The starting design was a 126-residue nanobody modelled against a mostly helical patch on its target, a probable [Fe-S]-dependent transcriptional repressor from Escherichia coli O7:K1.

Target sequence: MASLIQVRDLLALRGRMEAAQISQTLNTPQPMINAMLQQLESMGKAVRIQEEPDGCLSGNCKSCPEGKACLREWWALR

Starting nanobody: EVQLLESGGGEVQPGGSLRLSCAASGFINSFEAVSWYRQAPGKQREWVSTIFRTELIQYAESVKGRFTISRDNAKNTLYLQMSSLRAEDTAVYYCAAIKDPSGYGKPLNRGDTDYWGQGTLVTVKP

All structures, and the effect of every swap, were inferred from computational predictions rather than measured. Numbering runs sequentially along each chain, without an antibody scheme, and residues belong to the nanobody unless marked as the target's.

CDR2 lay along a target helix. Phe52 rested on target Asp9 and Leu13, and Leu56 on target Asp9 and Leu10. Thr54 touched target Ile5 and hydrogen-bonded to target Asp9 and, through its backbone, to target Gln6. Gln58 covered target Leu10 and Leu13 while hydrogen-bonding to target Arg14.

In CDR3, Pro107 sat against target Arg14 and Gly15. The backbone of Leu108 bonded to those of target Ala12 and Leu13, and that of Asn109 also paired with target Leu13. Framework Trp47 leaned on target Leu13 and Arg14, and Glu32 in CDR1 formed a salt bridge with target Arg8. This design was the first baseline, the running best against which each step was compared.

Step 1, Phe52Arg + Thr54Asn + Asn109Glu, was predicted to bind far worse. The nanobody could no longer be placed reliably, so its new contacts were unknown. Two swaps put charges where neutral side chains had met target Leu13, a plausible cost beside a hydrophobic residue, but the step could not separate the three effects.

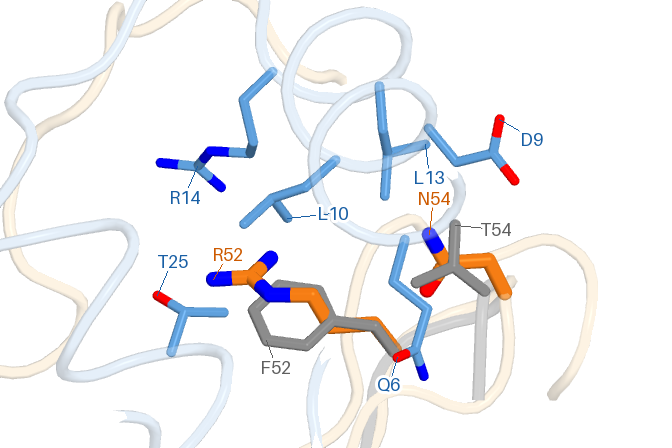
Phe52Arg and Thr54Asn near target Gln6, Asp9, Leu10 and Leu13, with the old binder laid onto the new pose, old side chains in gray, new ones in orange and target residues in blue. Only one of the repeated predictions is pictured each time, with dashes for its possible hydrogen bonds; the text goes by what most predictions agree on, which may be fewer bonds.

With Tyr59Glu in CDR2, step 2, predicted affinity fell. Either side chain only grazed target Arg14, and the differences lay elsewhere. Thr54 lost both hydrogen bonds and Leu108 lost its backbone bond to target Leu13, while Leu56 reached target Leu26 and Tyr104 engaged target Arg78. The tyrosine at 59 may have helped indirectly, by holding CDR2 in position.

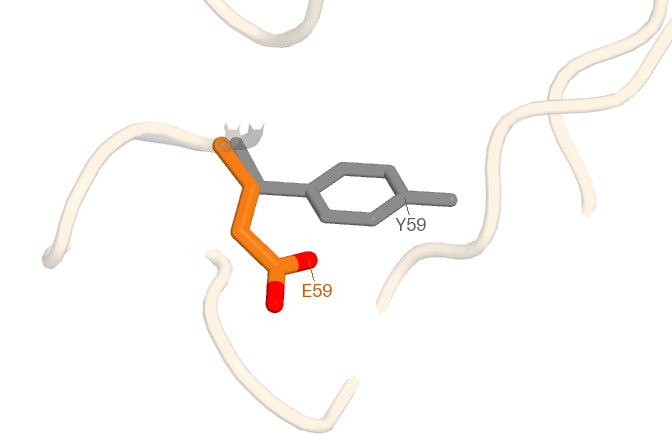
Tyr59Glu, with no target residue near enough to be drawn.

Step 3 tried Gln58Phe, which scored far below the baseline and gave no dependable binding geometry. Glutamine had combined contact with two target leucines and a hydrogen bond to target Arg14. A phenyl ring cannot form that bond and may also have been too broad for the space.

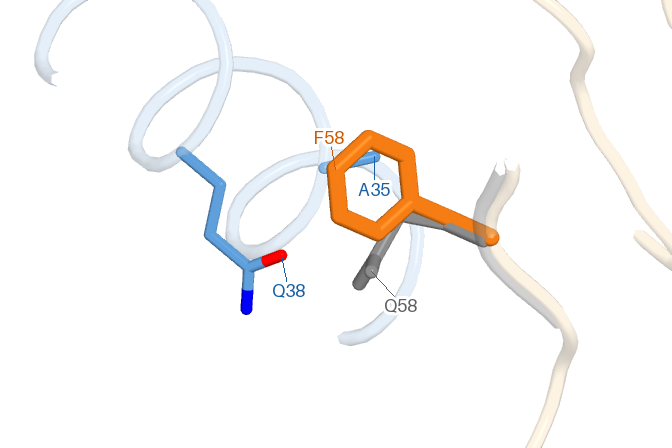
Gln58Phe, with the old binder overlaid on the new pose and target Ala35 and Gln38 drawn.

Thr50Leu + Leu56Asn + Leu108Ile, step 4, was expected to be a much weaker binder. It enlarged a CDR2 residue that had just brushed target Leu13, made the partner of target Leu10 polar, and reshaped a CDR3 side chain lying on target Leu13. Any of these could have mattered, and the modelled complex was too uncertain to say which.

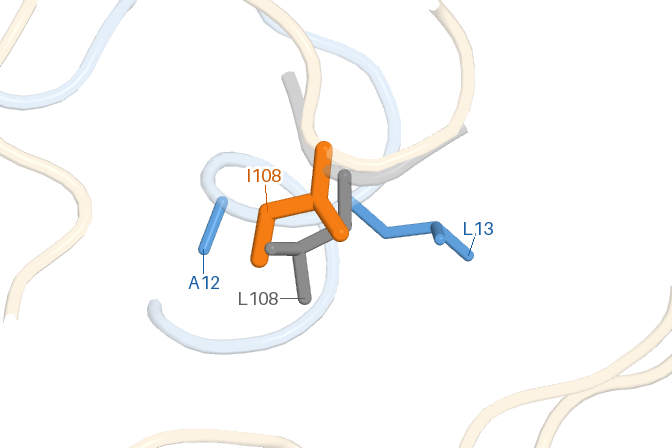
The Leu108Ile swap beside target Ala12 and Leu13.

In step 5, Phe52Arg alone was predicted to impair binding severely, so one swap from step 1 sufficed for a large loss. Arginine might seem a natural partner for target Asp9, but no trustworthy arrangement emerged. The flat, nonpolar ring had also covered target Leu13, a job for which a flexible, charged chain was probably ill suited.

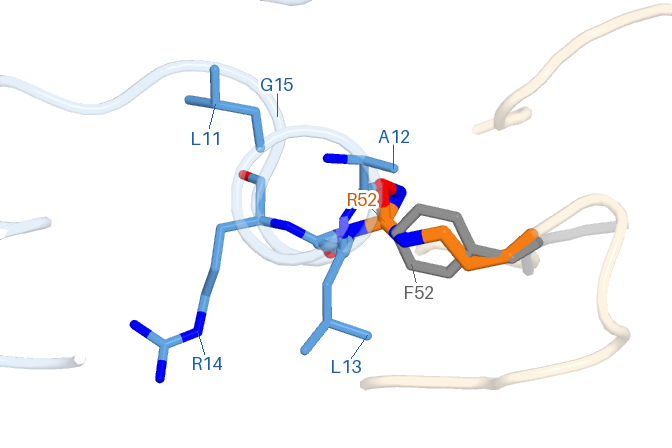
Phe52Arg near target residues Leu11 through Gly15, with the old binder superimposed on the new pose.

Step 6 made the swap Thr50Gly, and predicted affinity dropped sharply. Threonine's marginal contact with target Leu13 did not explain so large an effect, and the variant's placement was unreliable. Glycine removes the side chain and loosens the backbone, so the loss may have come from poorer support for neighbouring binding residues.

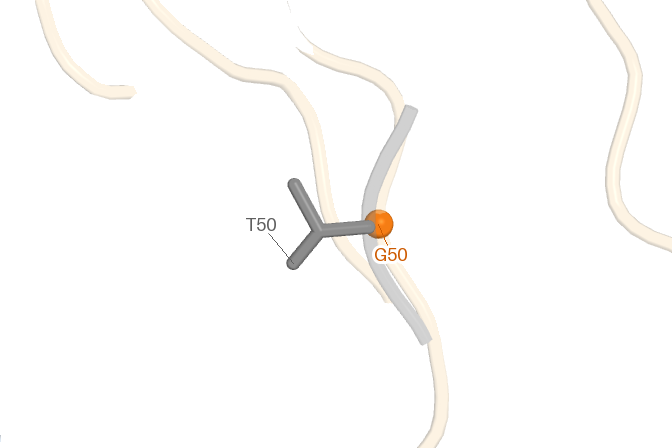
Thr50Gly, with the old binder laid onto the new pose and no target residue within drawing range.

Leu56His, in step 7, was predicted to bind much worse. Leucine had rested against target Asp9 and Leu10, whereas the contacts of histidine could not be assigned with confidence. A rigid, polar ring was likely a poor substitute in a leucine-to-leucine contact.

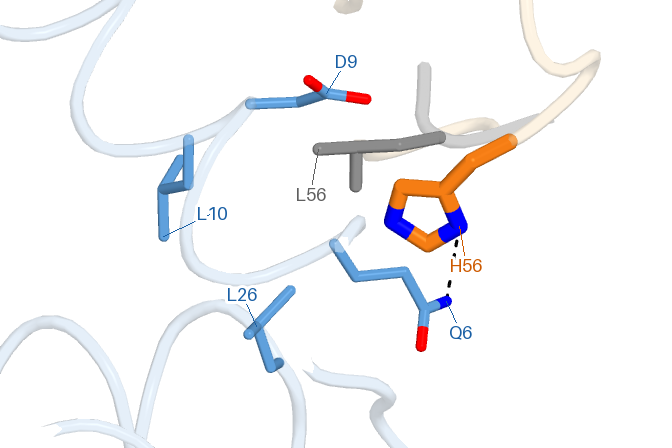
Leu56His among target Gln6, Asp9, Leu10 and Leu26.

Step 8, Gln58Val, scored far below the baseline, with no well-defined complex. Valine is short and branched, and it lacks the amide that had bonded to target Arg14. Since both a large and a small hydrophobic residue had fared badly here, the position seemed to favor glutamine's slender reach, its polar tip, or both.

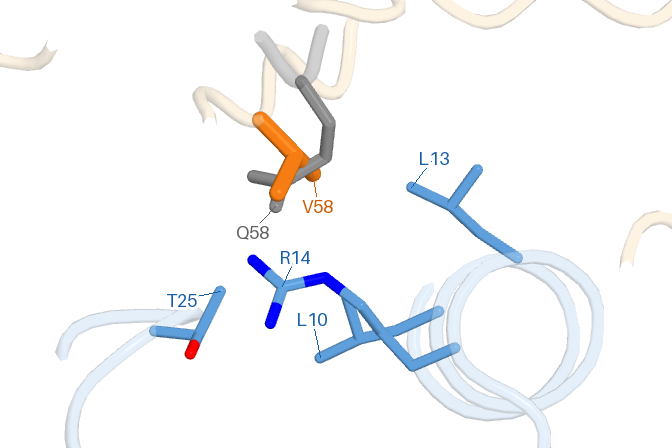
Gln58Val with target Leu10, Leu13, Arg14 and Thr25.

Asn109Ser in step 9 left predicted affinity about the same. Serine kept the backbone bond and the packing with target Leu13, and added a hydrogen bond to that residue's backbone. Elsewhere, the Glu32 salt bridge and the bond from Thr54 to target Asp9 disappeared. Gains and losses may have cancelled, and the starting design remained the baseline.

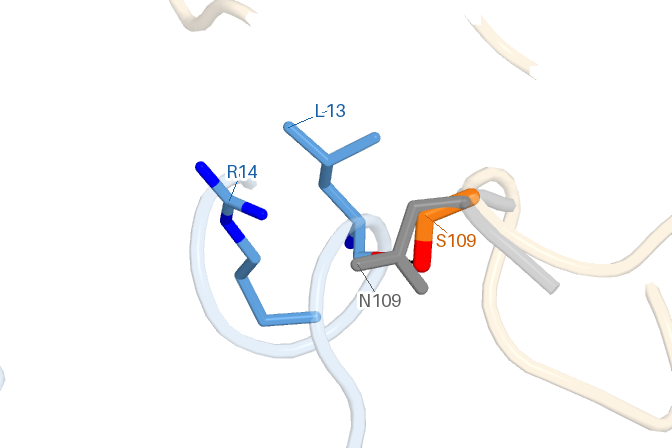
Asn109Ser next to target Leu13 and Arg14.

Step 10 introduced Pro107Tyr, which scored slightly above the baseline and was carried forward. Proline had touched target Arg14 and Gly15, while tyrosine kept only the glycine contact. Leu56 gained target Leu26, but Leu108 lost its backbone bond to target Leu13, and Glu32 came near the like charge of target Asp9. These mixed changes offered no clear explanation for the small gain.

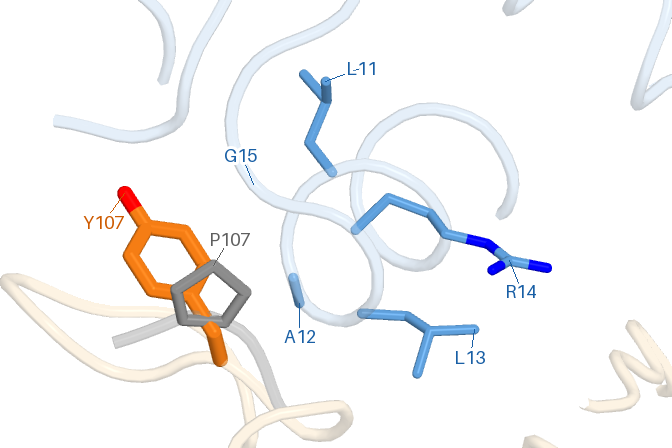
Pro107Tyr alongside target residues Leu11 through Gly15.

On that new baseline, Lys106Met in step 11 was predicted to bind worse. Both versions of this CDR3 residue merely skimmed target Ala12, so direct contact said little. Leu56 lost its hold on target Leu26, suggesting that removing the lysine had subtly altered how the nanobody sat.

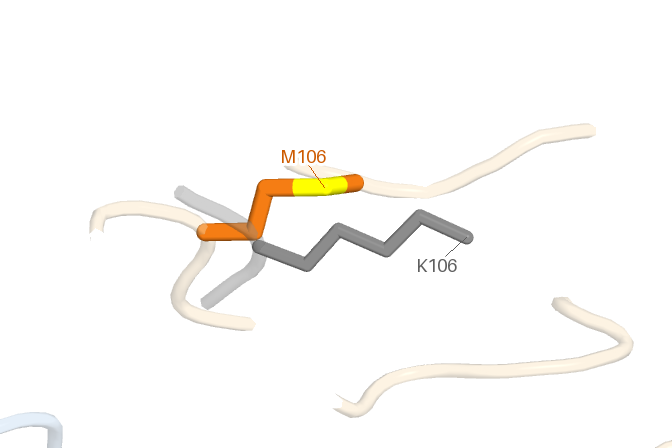
Lys106Met, with no target residue close enough to appear.

Step 12, Pro101Leu in CDR3, was predicted to improve binding and joined Tyr107 in the baseline. Proline had reached only target Ala12, but leucine spread across target Arg8, Asp9 and Ala12. Asn109 also met target Arg14, and Glu32 no longer crowded target Asp9. Leucine probably filled the helix surface more fully, since even charged residues offer carbon atoms to pack against.

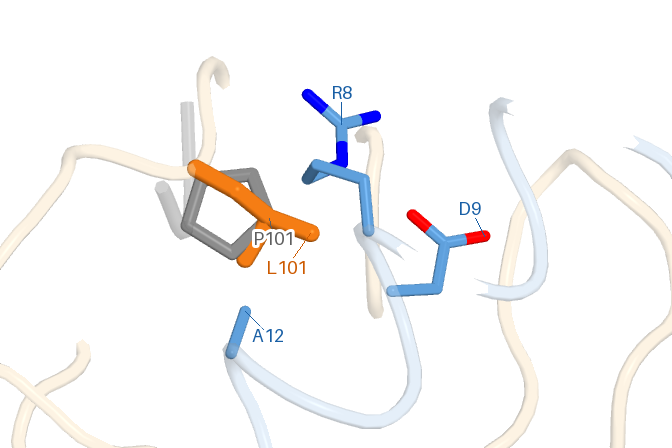
Pro101Leu facing target Arg8, Asp9 and Ala12.

Predicted affinity fell steeply with Phe52Gln in step 13. The ring had lain over target Asp9 and Leu13, and without it the binding position became uncertain. Glutamine is neutral, so arginine's charge was unlikely to be the whole problem in step 5. Loss of the aromatic surface fitted both results.

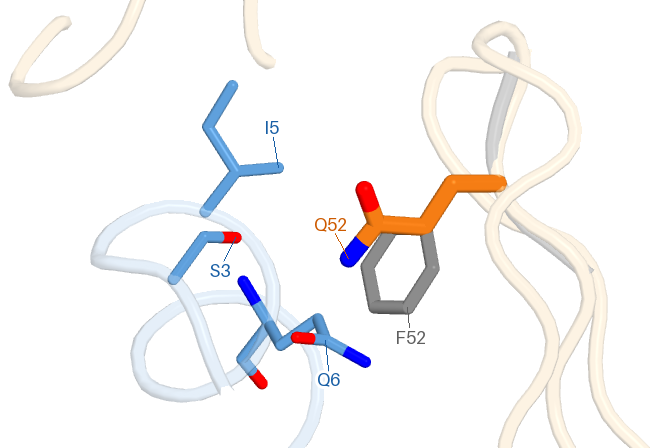
Phe52Gln with target Ser3, Ile5 and Gln6, the old binder overlaid on the new pose.

In step 14, Leu101Trp was expected to make a far weaker binder. Tryptophan kept target Arg8 and Ala12 but traded target Asp9 for Leu77, and Tyr104 gained target Val47 and Ala76. Meanwhile Trp47 lost target Arg14, Phe52 lost target Leu13, Thr54 lost its bond to target Gln6, and Glu32 again approached target Asp9. The bulky ring appeared to lever the nanobody away from its central contacts.

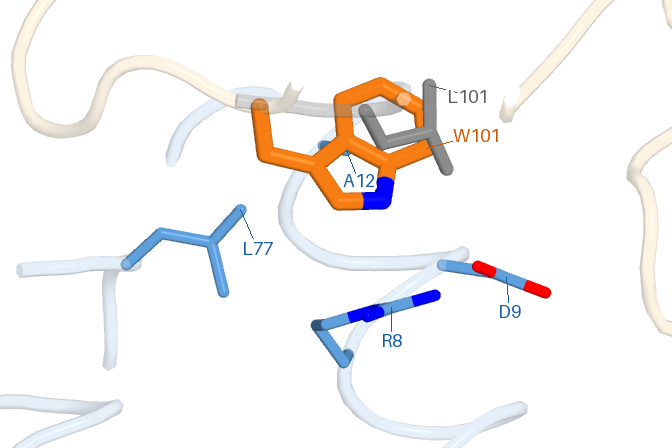
Leu101Trp amid target Arg8, Asp9, Ala12 and Leu77.

Step 15 tested Leu108Ile by itself, and it scored below the baseline. Isoleucine retained the backbone bond to target Ala12 and the contact with target Leu13, and even added packing against the alanine. The contacts therefore did not account for the decline. Branching closer to the backbone may have suited this part of the loop less well.

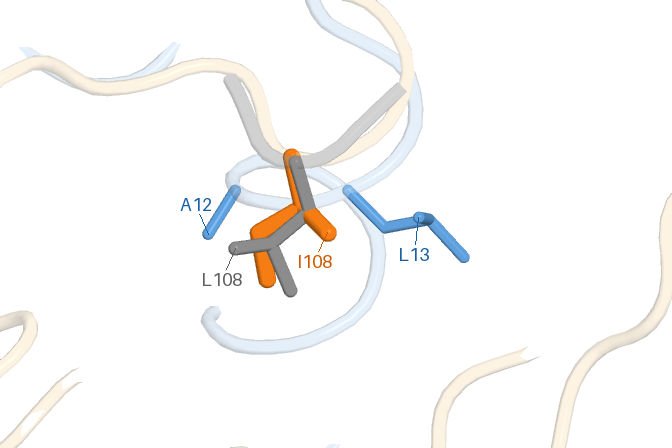
Leu108Ile against target Ala12 and Leu13.

Tyr104Glu, step 16, was predicted to bind about as well as the baseline and was not kept. The CDR3 tyrosine had leaned on target Arg78, which glutamate hardly reached, forming no salt bridge despite its opposite charge. Asn109 gained a hydrogen bond to the backbone of target Arg14. The ring at 104 thus seemed dispensable.

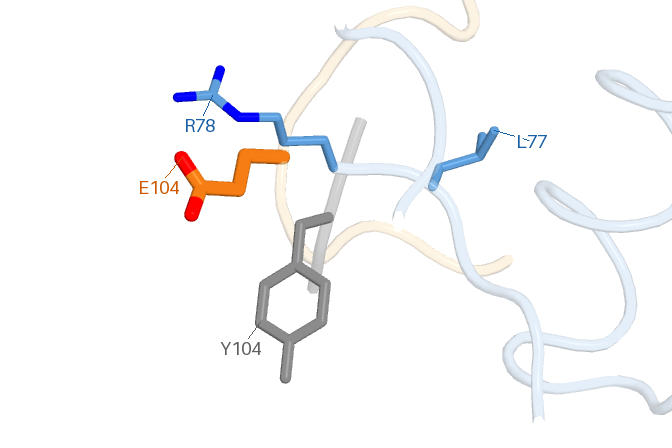
Tyr104Glu near target Leu77 and Arg78.

Leu108Trp in step 17 was predicted to impair binding greatly. Tryptophan lay on target Ala12 and Leu13 but gave up the backbone bond to the alanine, and Asn109 lost both its bond and its packing with target Leu13. Lys64 also neared the like-charged target Arg14. A new backbone bond from Tyr107 to target Ala12 and contact between Lys106 and target Ala76 evidently did not compensate. Together with step 15, this suggested that leucine's particular shape mattered.

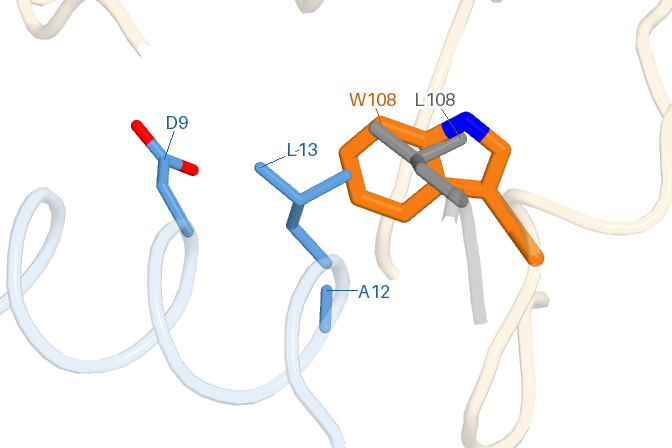
Leu108Trp beside target Asp9, Ala12 and Leu13.

Step 18 combined Thr54Ser + Tyr104Pro + Tyr107Arg, and predicted affinity rose, so all three were kept. Serine preserved threonine's two hydrogen bonds while shedding its packing against target Ile5 and Gln6, and proline still met target Arg78. Tyr107 had by then rested on target Ala12 and Gly15. Arginine instead paired its backbone with target Ala12, hydrogen-bonded to the backbone of target Arg14, and lay against target Arg14 and Gly15.

Nearby, Lys106 settled on target Ala12 and Leu108 regained its backbone bond to target Leu13, although Phe52 lost that leucine and Gln58 lost its bond to target Arg14. Closer bonding between CDR3 and the target backbone was a plausible reason for the gain, but no single swap could be credited.

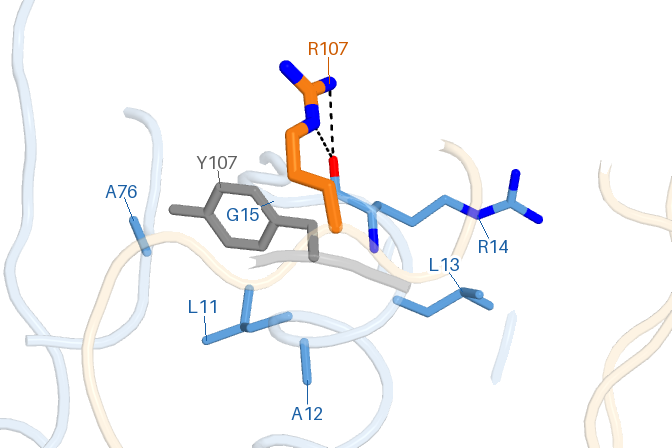
Tyr107Arg with target residues Leu11 through Gly15 and Ala76.

The best design overall came from step 18. It differed from the start by Thr54Ser + Pro101Leu + Tyr104Pro + Pro107Arg and was predicted to bind far better, with a confidently modelled interface.

Final nanobody: EVQLLESGGGEVQPGGSLRLSCAASGFINSFEAVSWYRQAPGKQREWVSTIFRSELIQYAESVKGRFTISRDNAKNTLYLQMSSLRAEDTAVYYCAAIKDLSGPGKRLNRGDTDYWGQGTLVTVKP

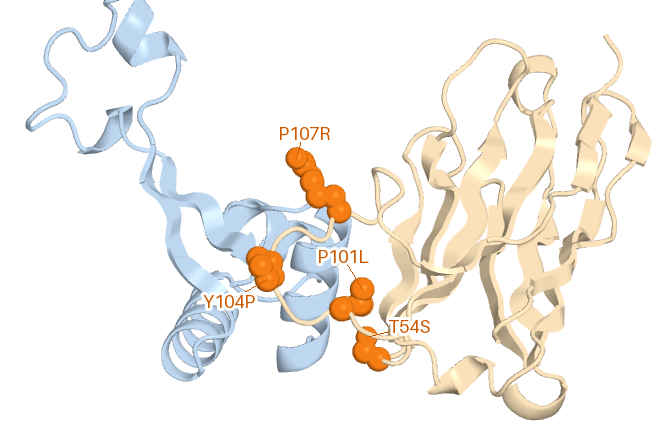
The whole final complex, with the target in pale blue, the binder in pale orange and side chains that differ from the start as orange spheres.

The predictions favored a binder that covered the target helix around Asp9, Leu10, Ala12 and Leu13 and hydrogen-bonded to the backbone at its end. In CDR2, that meant an aromatic Phe52, an aliphatic Leu56, a long, neutral Gln58 and a small hydroxyl residue at 54 to bond with target Asp9. Trp47 on target Leu13 and Glu32 opposite target Arg8 completed this face, though neither was varied. In CDR3, the preference was for leucine at both 101 and 108, with the backbone of residues 107 to 109 bonded to target Ala12 and Leu13. Arginine at 107 was favored as part of a combination, while 104 accepted quite different residues and 109 tolerated serine.

The predictions argued against polar replacements at 52 or 56, hydrophobic ones at 58, tryptophan at 101 or 108, and even isoleucine at 108. They also advised care with Thr50, Tyr59 and Lys106, where swaps lowered predicted affinity despite little direct contact. Added bulk was favored when it filled available surface, as leucine appeared to do at 101, and disfavored when it displaced the central contacts along the helix.